Substitutions in a minibinder against a MarR-type protein from Asticcacaulis

A phenylalanine near the start of the target chain sat where the helices of the starting binder converged, among hydrophobic side chains flanked by arginines. The target was an HTH marR-type domain-containing protein from Asticcacaulis, possibly one domain of it, and the binder was a three-helix minibinder of 78 residues. Structures and outcomes here are computational, each decided by prediction and none by an assay.

Target sequence: MHDPVEIAARFQNIATRLLRQARVLDEGSSITSAQYSTLSTLFSHPGLPLTELAAFEMVSHPTMSRTVSALIKQGLIVSAKDSQDRRAVRLSLSEAGKVAYQQVYAKRLAIIGAVLKRLKPETVADLLDNFEQLMGKPDS

Starting binder: DEFSEEDRILENQLTSSFERMLERIRENSEEFGDSDSSAFESVLSSISNFFDEIEDAIDNAEDPEDSLGYLALLRVIL

The two are predicted to dock like this:
């Protein structure tokens, strides 16, 4: 019988260990994992103001501002002033930003495929079945 | 320390998303009439088995790309 509190603690430990091991790849990558996450969010939600983007990413405003500034400098994000909110800018991907996101997305899918092959097939199947059964929104 | 502020932020994002997912799974199991929590326990068991394999891979990993793959997988699930 599994304790959900212990399961959550195991996840936190796993996430910490994975992030430490994966840092080597970020040093060689054109964009960081945090930058990729930001591009992914803006791909799905173009035109977000910085405040909402920070909330989506669950980071502070200063942290989000630094990430966005780096991505604007790289030409991957564009900003436009919101005439209705004088201090707000709306953020979206440039064409180069869409291309960069899709290239990393494709690479991530290939890497996910590689690690899925290392897992026992029943582990993957059981996890997906349970997720679909209990994670989806209820169909009325 | 080699664990940056950005890594701590990403860890918090992942952990918070996972905790919310577990709560949603628990709520959905109750809504679907899981009176003895057997469906919820089946999910926790599946997650535990999944974590067993990831932990084994982490313990034996020599290639950081494998860790990036597991991170990418977790982010897709969450």
């Amino acid at each position: 019988m599994h304790d959900p509190v212990e399961i959550a603690a195991r996840f936190q430990n796993i996430a910490t260990r994975l992030l430490r091991q994966a840092r080597v790849l970020d040093e060689g990558s054109s964009i960081t994992s945090a930058q990729y996450s930001t591009l992914s969010t803006l791909f799905s939600h173009p035109g977000l103001p910085l405040t909402e983007l920070a909330a989506f990413e669950m980071v502070s405003h200063p942290t989000m501002s630094r990430t966005v500034s780096a991505l604007i400098k790289q030409g991957l994000i564009v900003s436009a002033k919101d005439s209705q909110d004088r201090r707000a800018v709306r953020l979206s991907l440039s064409e180069a930003g869409k291309v960069a996101y899709q290239q990393v997305y494709a690479k991530r899918l290939a890497i996910i495929g590689a690690v899925l092959k290392r897992l026992k097939p029943e582990t993957v199947a059981d996890l997906l079945d349970n997720f679909e059964q209990l994670m989806g929104k209820p169909d009325s | 320390d080699e664990f940056s502020e950005e890594d701590r932020i990403l860890e918090n994002q992942l952990t918070s998303s996972f905790e919310r997912m577990l709560e949603r799974i628990r709520e959905n199991s109750e809504e679907f009439g899981d009176s003895d929590s057997s469906a919820f326990e089946s999910v926790l068991s599946s997650i535990s088995n999944f974590f067993d394999e990831i932990e084994d891979a982490i313990d034996n990993a020599e290639d950081p790309e494998d860790s990036l793959g597991y991170l990418a997988l977790l982010r897709v699930i969450l």

Each variant was built on the reference, the best design up to that point, and compared with it. Substitutions are always in the binder. Residues with three-letter names, such as that phenylalanine, Phe11, are the target's unless marked as the binder's.

With A72F and R75Q, both in helix 3, the predicted affinity rose. The alanine had touched only Ile112, whereas the phenylalanine also reached Ile111 and Arg108. The arginine at 75 had grazed Ser37, and the glutamine hydrogen-bonded to Arg108. A fuller hydrophobic patch and a neutral partner for a positive residue could both have helped. This variant became the reference.

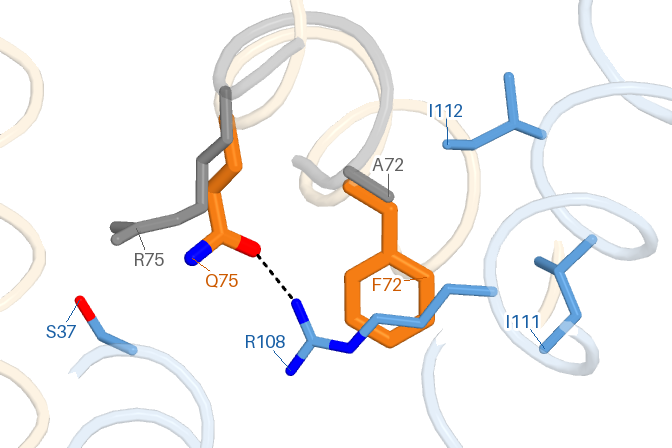
A72F and R75Q with target Ser37, Arg108, Ile111 and Ile112; old side chains are gray, new ones orange and target residues blue. Only one of the repeated predictions is pictured each time, with dashes for its possible hydrogen bonds; only those that persist from model to model count as bonds in the text.

With D1S and F3L in place, the binder plausibly bound about the same in the model. In this N-terminal loop, the serine traded the aspartate's salt bridge to Arg20 for a backbone hydrogen bond. The leucine kept Leu19 but lost the phenylalanine's contacts with Thr16 and Arg20. The loop appeared tolerant, and the reference was kept.

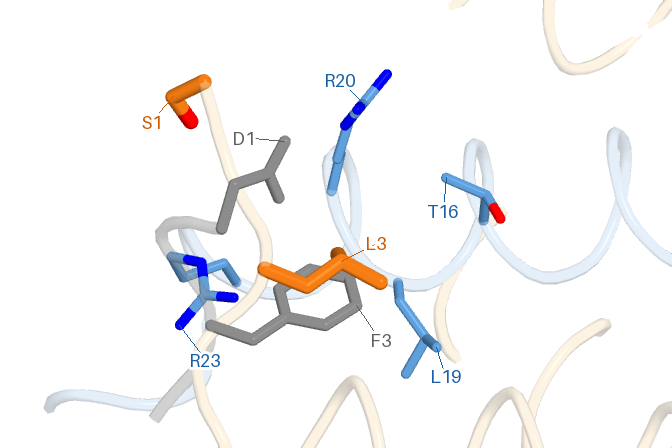
F3L and D1S with target Thr16, Leu19, Arg20 and Arg23.

S48T, I54G and D59R, applied to helix 2, yielded a far looser predicted binder and were dropped. The threonine rested against His2 without the serine's hydrogen bond to Arg10. Glycine removed a side chain that had lightly touched Ile14 and Leu18, and it tends to destabilize helices. The charge reversal at 59 ended a salt bridge with Arg17. Any of these could have contributed.

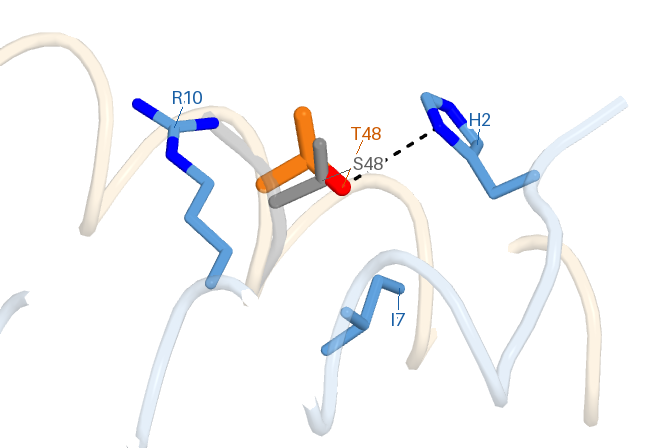
S48T with target His2, Ile7 and Arg10.

The combination of I9L, E65Y and L74Y was a loss for predicted binding and was set aside. Position 9 in helix 1 lost Val59, and position 65 in helix 3 kept Leu25 but lost Ile111. The tyrosine at 74 touched Ile14, Ala15 and Leu18 as well as the leucine's partner, Phe11. Its bulk and hydroxyl may have suited this nonpolar spot poorly, though its effect was not isolated.

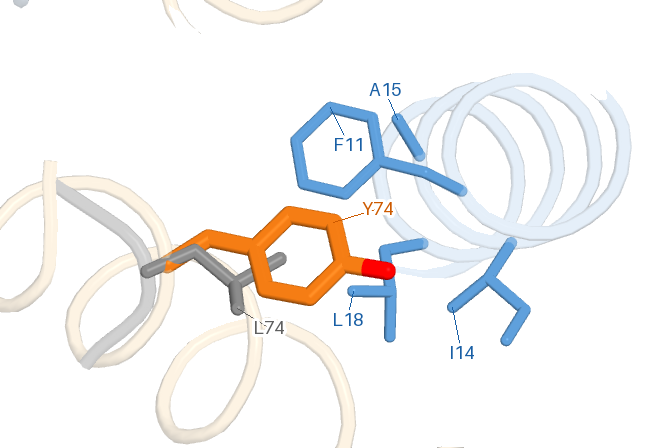
L74Y with target Phe11, Ile14, Ala15 and Leu18.

S17K improved predicted affinity and was carried forward. The serine in helix 1 had hardly reached Met58, while the longer lysine lay against both Met58 and Glu57. A positive charge probably suited the acidic neighbor, although no salt bridge was seen. The binder's Gln13 also gained a hydrogen bond to Ser37, and its Gln75 one to the Ser33 backbone.

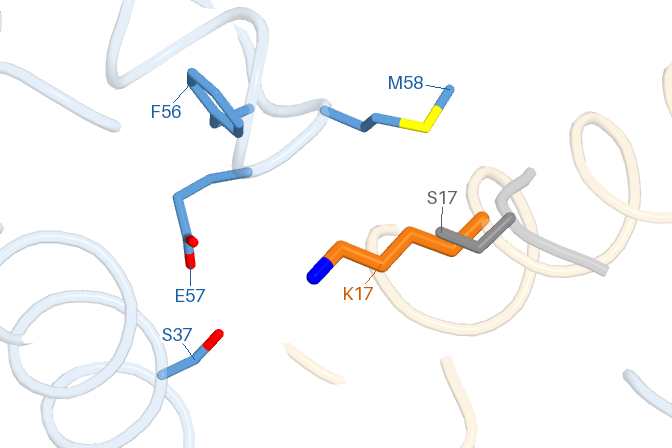
S17K with target Ser37, Phe56, Glu57 and Met58.

When D66E and Y70F were introduced into helix 3, modelled binding held steady, so the reference stood. The glutamate preserved the salt bridge to Arg118. The phenylalanine covered Leu18, Val115 and Leu119 as the tyrosine had, suggesting that the hydroxyl was dispensable.

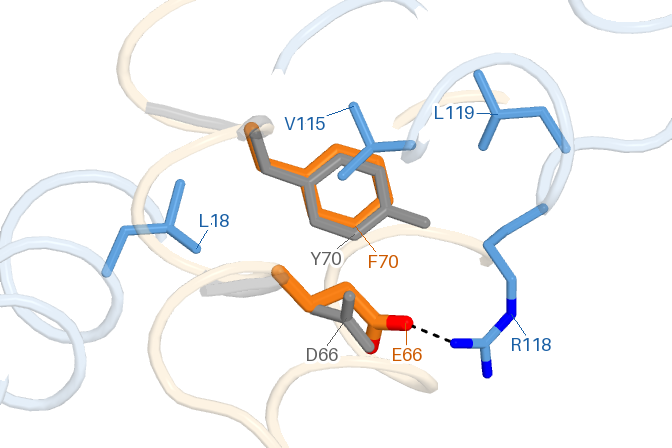
Y70F and D66E with target Leu18, Val115, Arg118 and Leu119.

With E6R, F51I and F72L, the predicted affinity fell, and none was kept. The arginine in helix 1 lost the glutamate's hydrogen bond to Thr32. In helix 2, the isoleucine retained Arg10 and Ile14 but no longer reached Ile7 or Phe11, and the leucine at 72 gave up Ile111. The smaller side chains may have underfilled spaces that the rings had occupied.

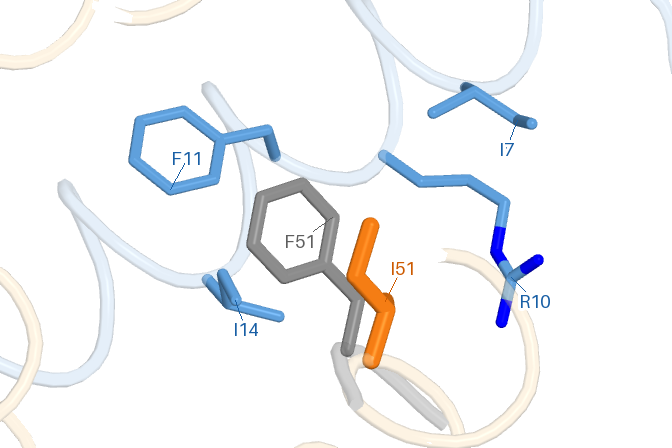
F51I with target Ile7, Arg10, Phe11 and Ile14.

With E41Q in place, the modelled binder plausibly bound the same, and the reference was unchanged. Like the glutamate, the glutamine in helix 2 lay against Met1 and hydrogen-bonded to the His2 backbone, an interaction that needs no charge.

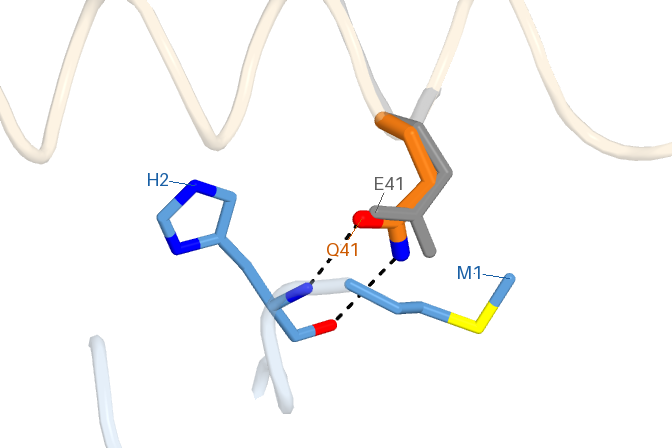
E41Q with target Met1 and His2.

F3L, applied alone, yielded a predicted binder equivalent to the reference and was not retained. This time the leucine touched Leu19 and Arg20, just as the phenylalanine did. An aromatic ring seemed unnecessary here.

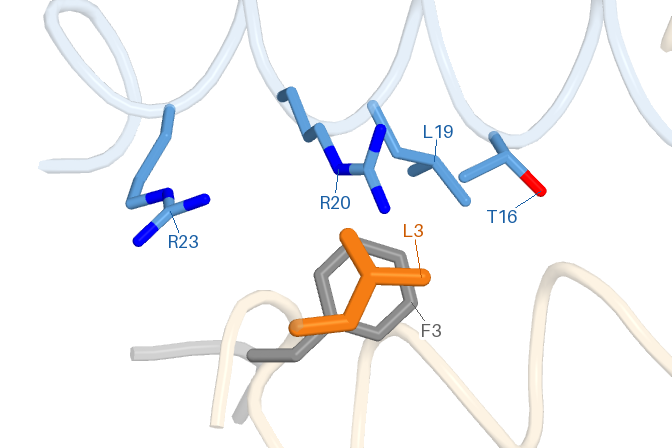
F3L with target Thr16, Leu19, Arg20 and Arg23.

D59E was binding-neutral in the prediction and was not adopted. The aspartate's salt bridge to Arg17 dwindled to a faint contact, while the binder's Glu2 gained a salt bridge to Arg20. Either the Arg17 pairing mattered little or its loss was offset.

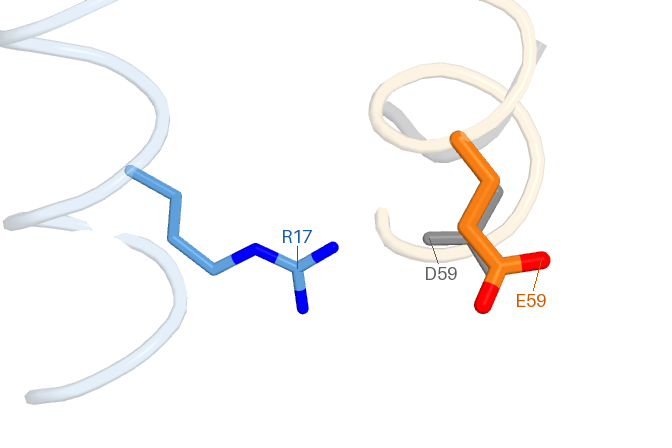
D59E with target Arg17.

D52M, I54W and E65D sharply weakened predicted affinity and were discarded. The methionine could not keep the aspartate's salt bridge to Arg10. The tryptophan lay against Ile14 and Leu119, where the isoleucine had met Leu18, and position 65 remained marginal. The lost charge pair and possible crowding by the large ring were the likeliest causes, but they could not be separated.

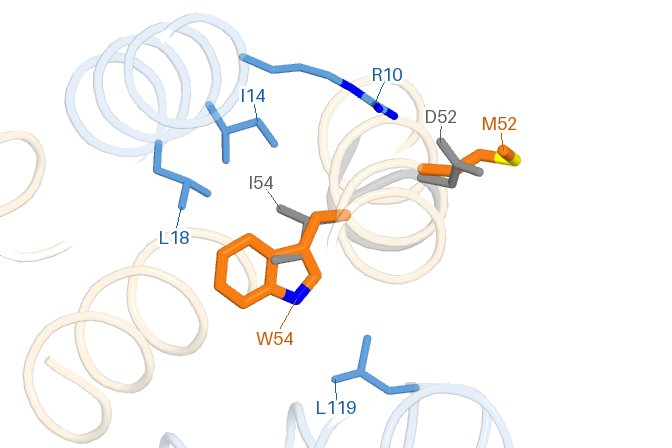
I54W and D52M with target Arg10, Ile14, Leu18 and Leu119.

When F3L, E41Q and L71V were introduced together, predicted binding stayed level, and so the reference remained. Positions 3 and 41 kept their partners. In helix 3, the smaller valine still touched Leu18 and Leu19, so either aliphatic side chain appeared to serve.

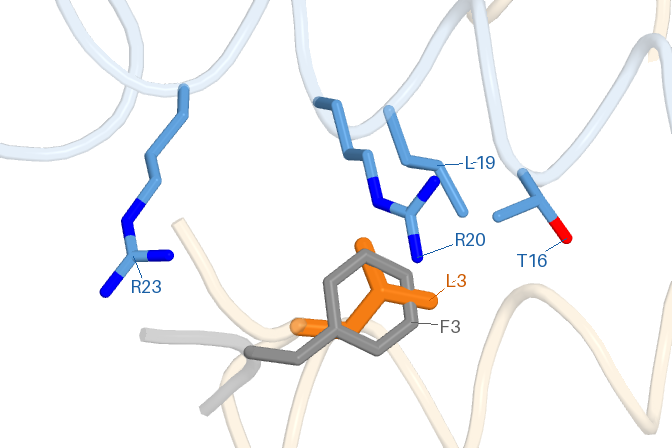
F3L with target Thr16, Leu19, Arg20 and Arg23.

With R24K and S46R, the predicted affinity stayed about where it was, and neither was kept. The lysine in helix 1 lost the arginine's contact with Met135. In helix 2, the new arginine maintained the serine's hydrogen bond to Asn130 and touched Asp126 instead of Leu127, without forming a salt bridge. This edge of the site seemed forgiving.

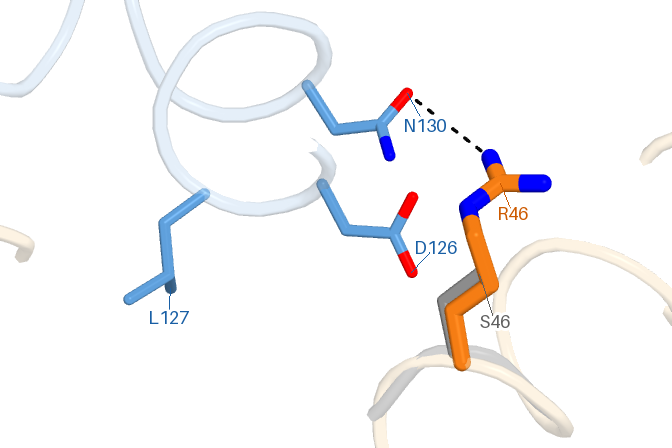
S46R with target Asp126, Leu127 and Asn130.

With E6Q, L14A and P64K in place, the binder plausibly bound worse in the model, and the variant was dropped. The glutamine lost the hydrogen bond to Thr32. The alanine in helix 1 still touched Phe11, though with much less nonpolar surface to offer than leucine. The lysine in helix 3 touched Leu25 as the proline had. The first two changes were the more evident suspects.

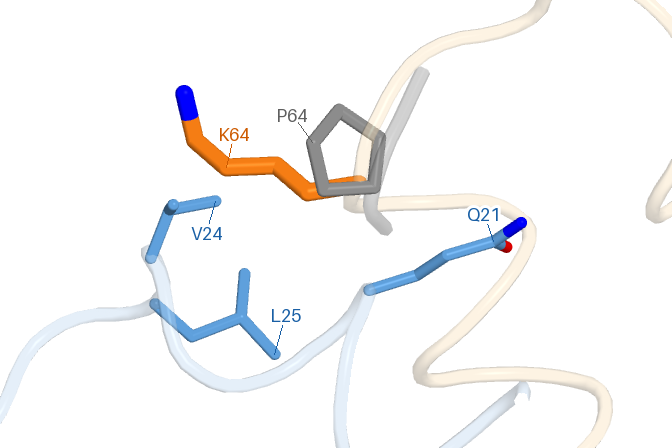
P64K with target Gln21, Val24 and Leu25.

E11R, D66E and L71V, applied together, yielded a tighter predicted binder, which became the reference. The arginine in helix 1 stayed against Thr16 but lost the glutamate's hydrogen bond to it and the contact with Leu19. Position 66 kept its Arg118 salt bridge while losing Val115, and position 71 kept Leu18 and Leu19. These contacts did not explain the gain. D66E and L71V had appeared in neutral variants, which hinted at E11R, but it was never tested alone.

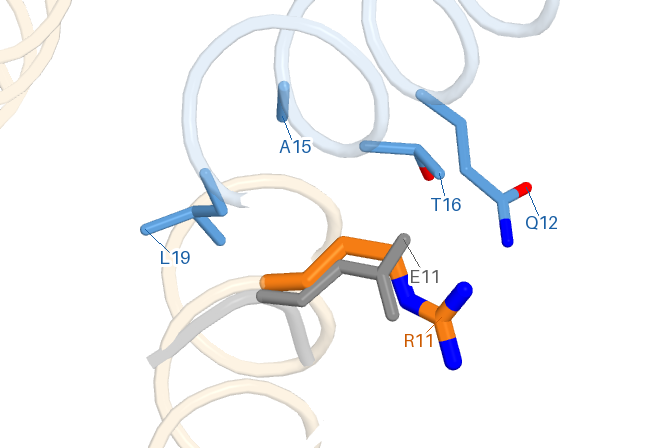
E11R with target Gln12, Ala15, Thr16 and Leu19.

The set of E19Q, V43I and Y70F was neutral for predicted binding and was not carried forward. Position 19 in helix 1 only brushed Ala8, before and after. The isoleucine in helix 2 added Leu134 to the valine's contact with Asn130, and the phenylalanine added Arg118 to the tyrosine's partners. Extra contacts brought no evident benefit.

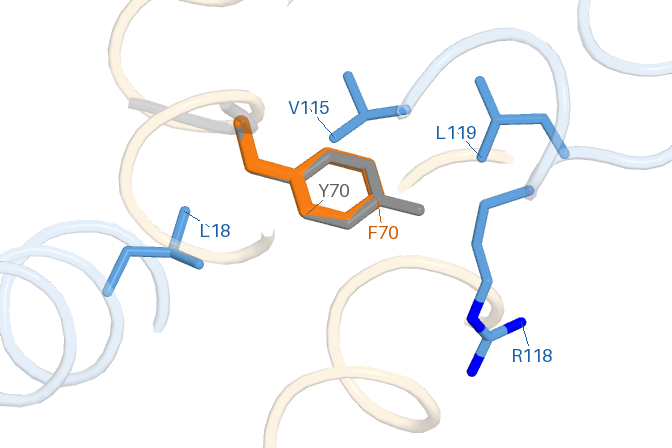
Y70F with target Leu18, Val115, Arg118 and Leu119.

F51L and F72R greatly weakened predicted affinity and were rejected. The leucine lost Phe11, as isoleucine had earlier. The arginine formed a salt bridge with Glu27, but it lost Ile111 and put a positive charge close to Arg108. Repulsion and poorer hydrophobic packing probably outweighed the new pairing.

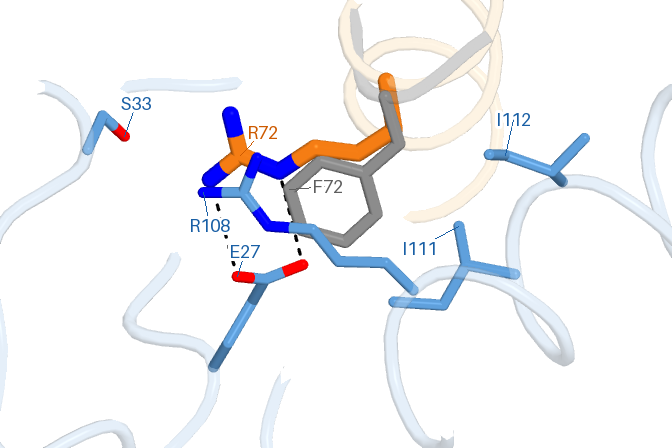
F72R with target Glu27, Ser33, Arg108, Ile111 and Ile112.

The best design overall carried E11R, S17K, D66E, L71V, A72F and R75Q. Its predicted binding was far better than that of the starting binder, and its interface was modelled with confidence.

Final binder: DEFSEEDRILRNQLTSKFERMLERIRENSEEFGDSDSSAFESVLSSISNFFDEIEDAIDNAEDPEESLGYVFLLQVIL

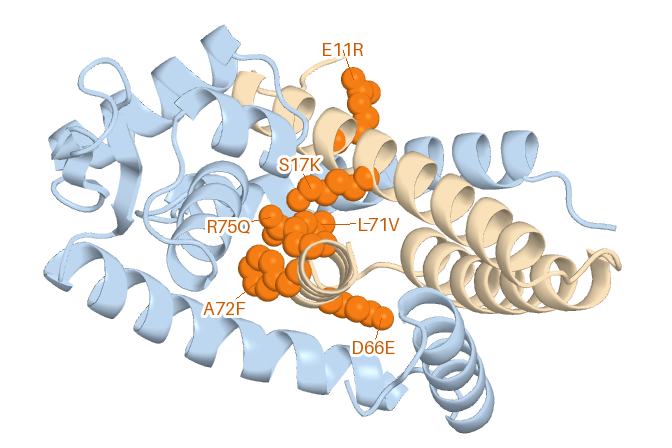
The final complex, with the target pale blue, the binder pale orange and side chains that differ from the start as orange spheres.

The predictions favored a well-filled hydrophobic center: binder Phe51, Leu14 and Leu74 against target Phe11, binder Ile54 near Leu18, and binder Phe72 over Ile111 and Ile112. Around it they favored binder Lys17 beside Glu57 and Met58, the only gain traced to a single substitution. The best design also paired binder Gln75 with Arg108, binder Glu6 with Thr32, binder Ser48 and Asp52 with Arg10, and an acid at 66 with Arg118, and had arginine at 11 against Thr16. Binder position 70 accepted tyrosine or phenylalanine, 71 accepted leucine or valine, and 3, 41 and 46 tolerated the changes tried.

The predictions disfavored variants that replaced the rings at binder positions 51 and 72, shrank 14, put glycine or tryptophan at 54 or tyrosine at 74, gave up polar partners of target Arg10 or Thr32, or placed arginine next to Arg17 or Arg108. All of those changes came in combinations, so each one's share of the predicted loss remained uncertain.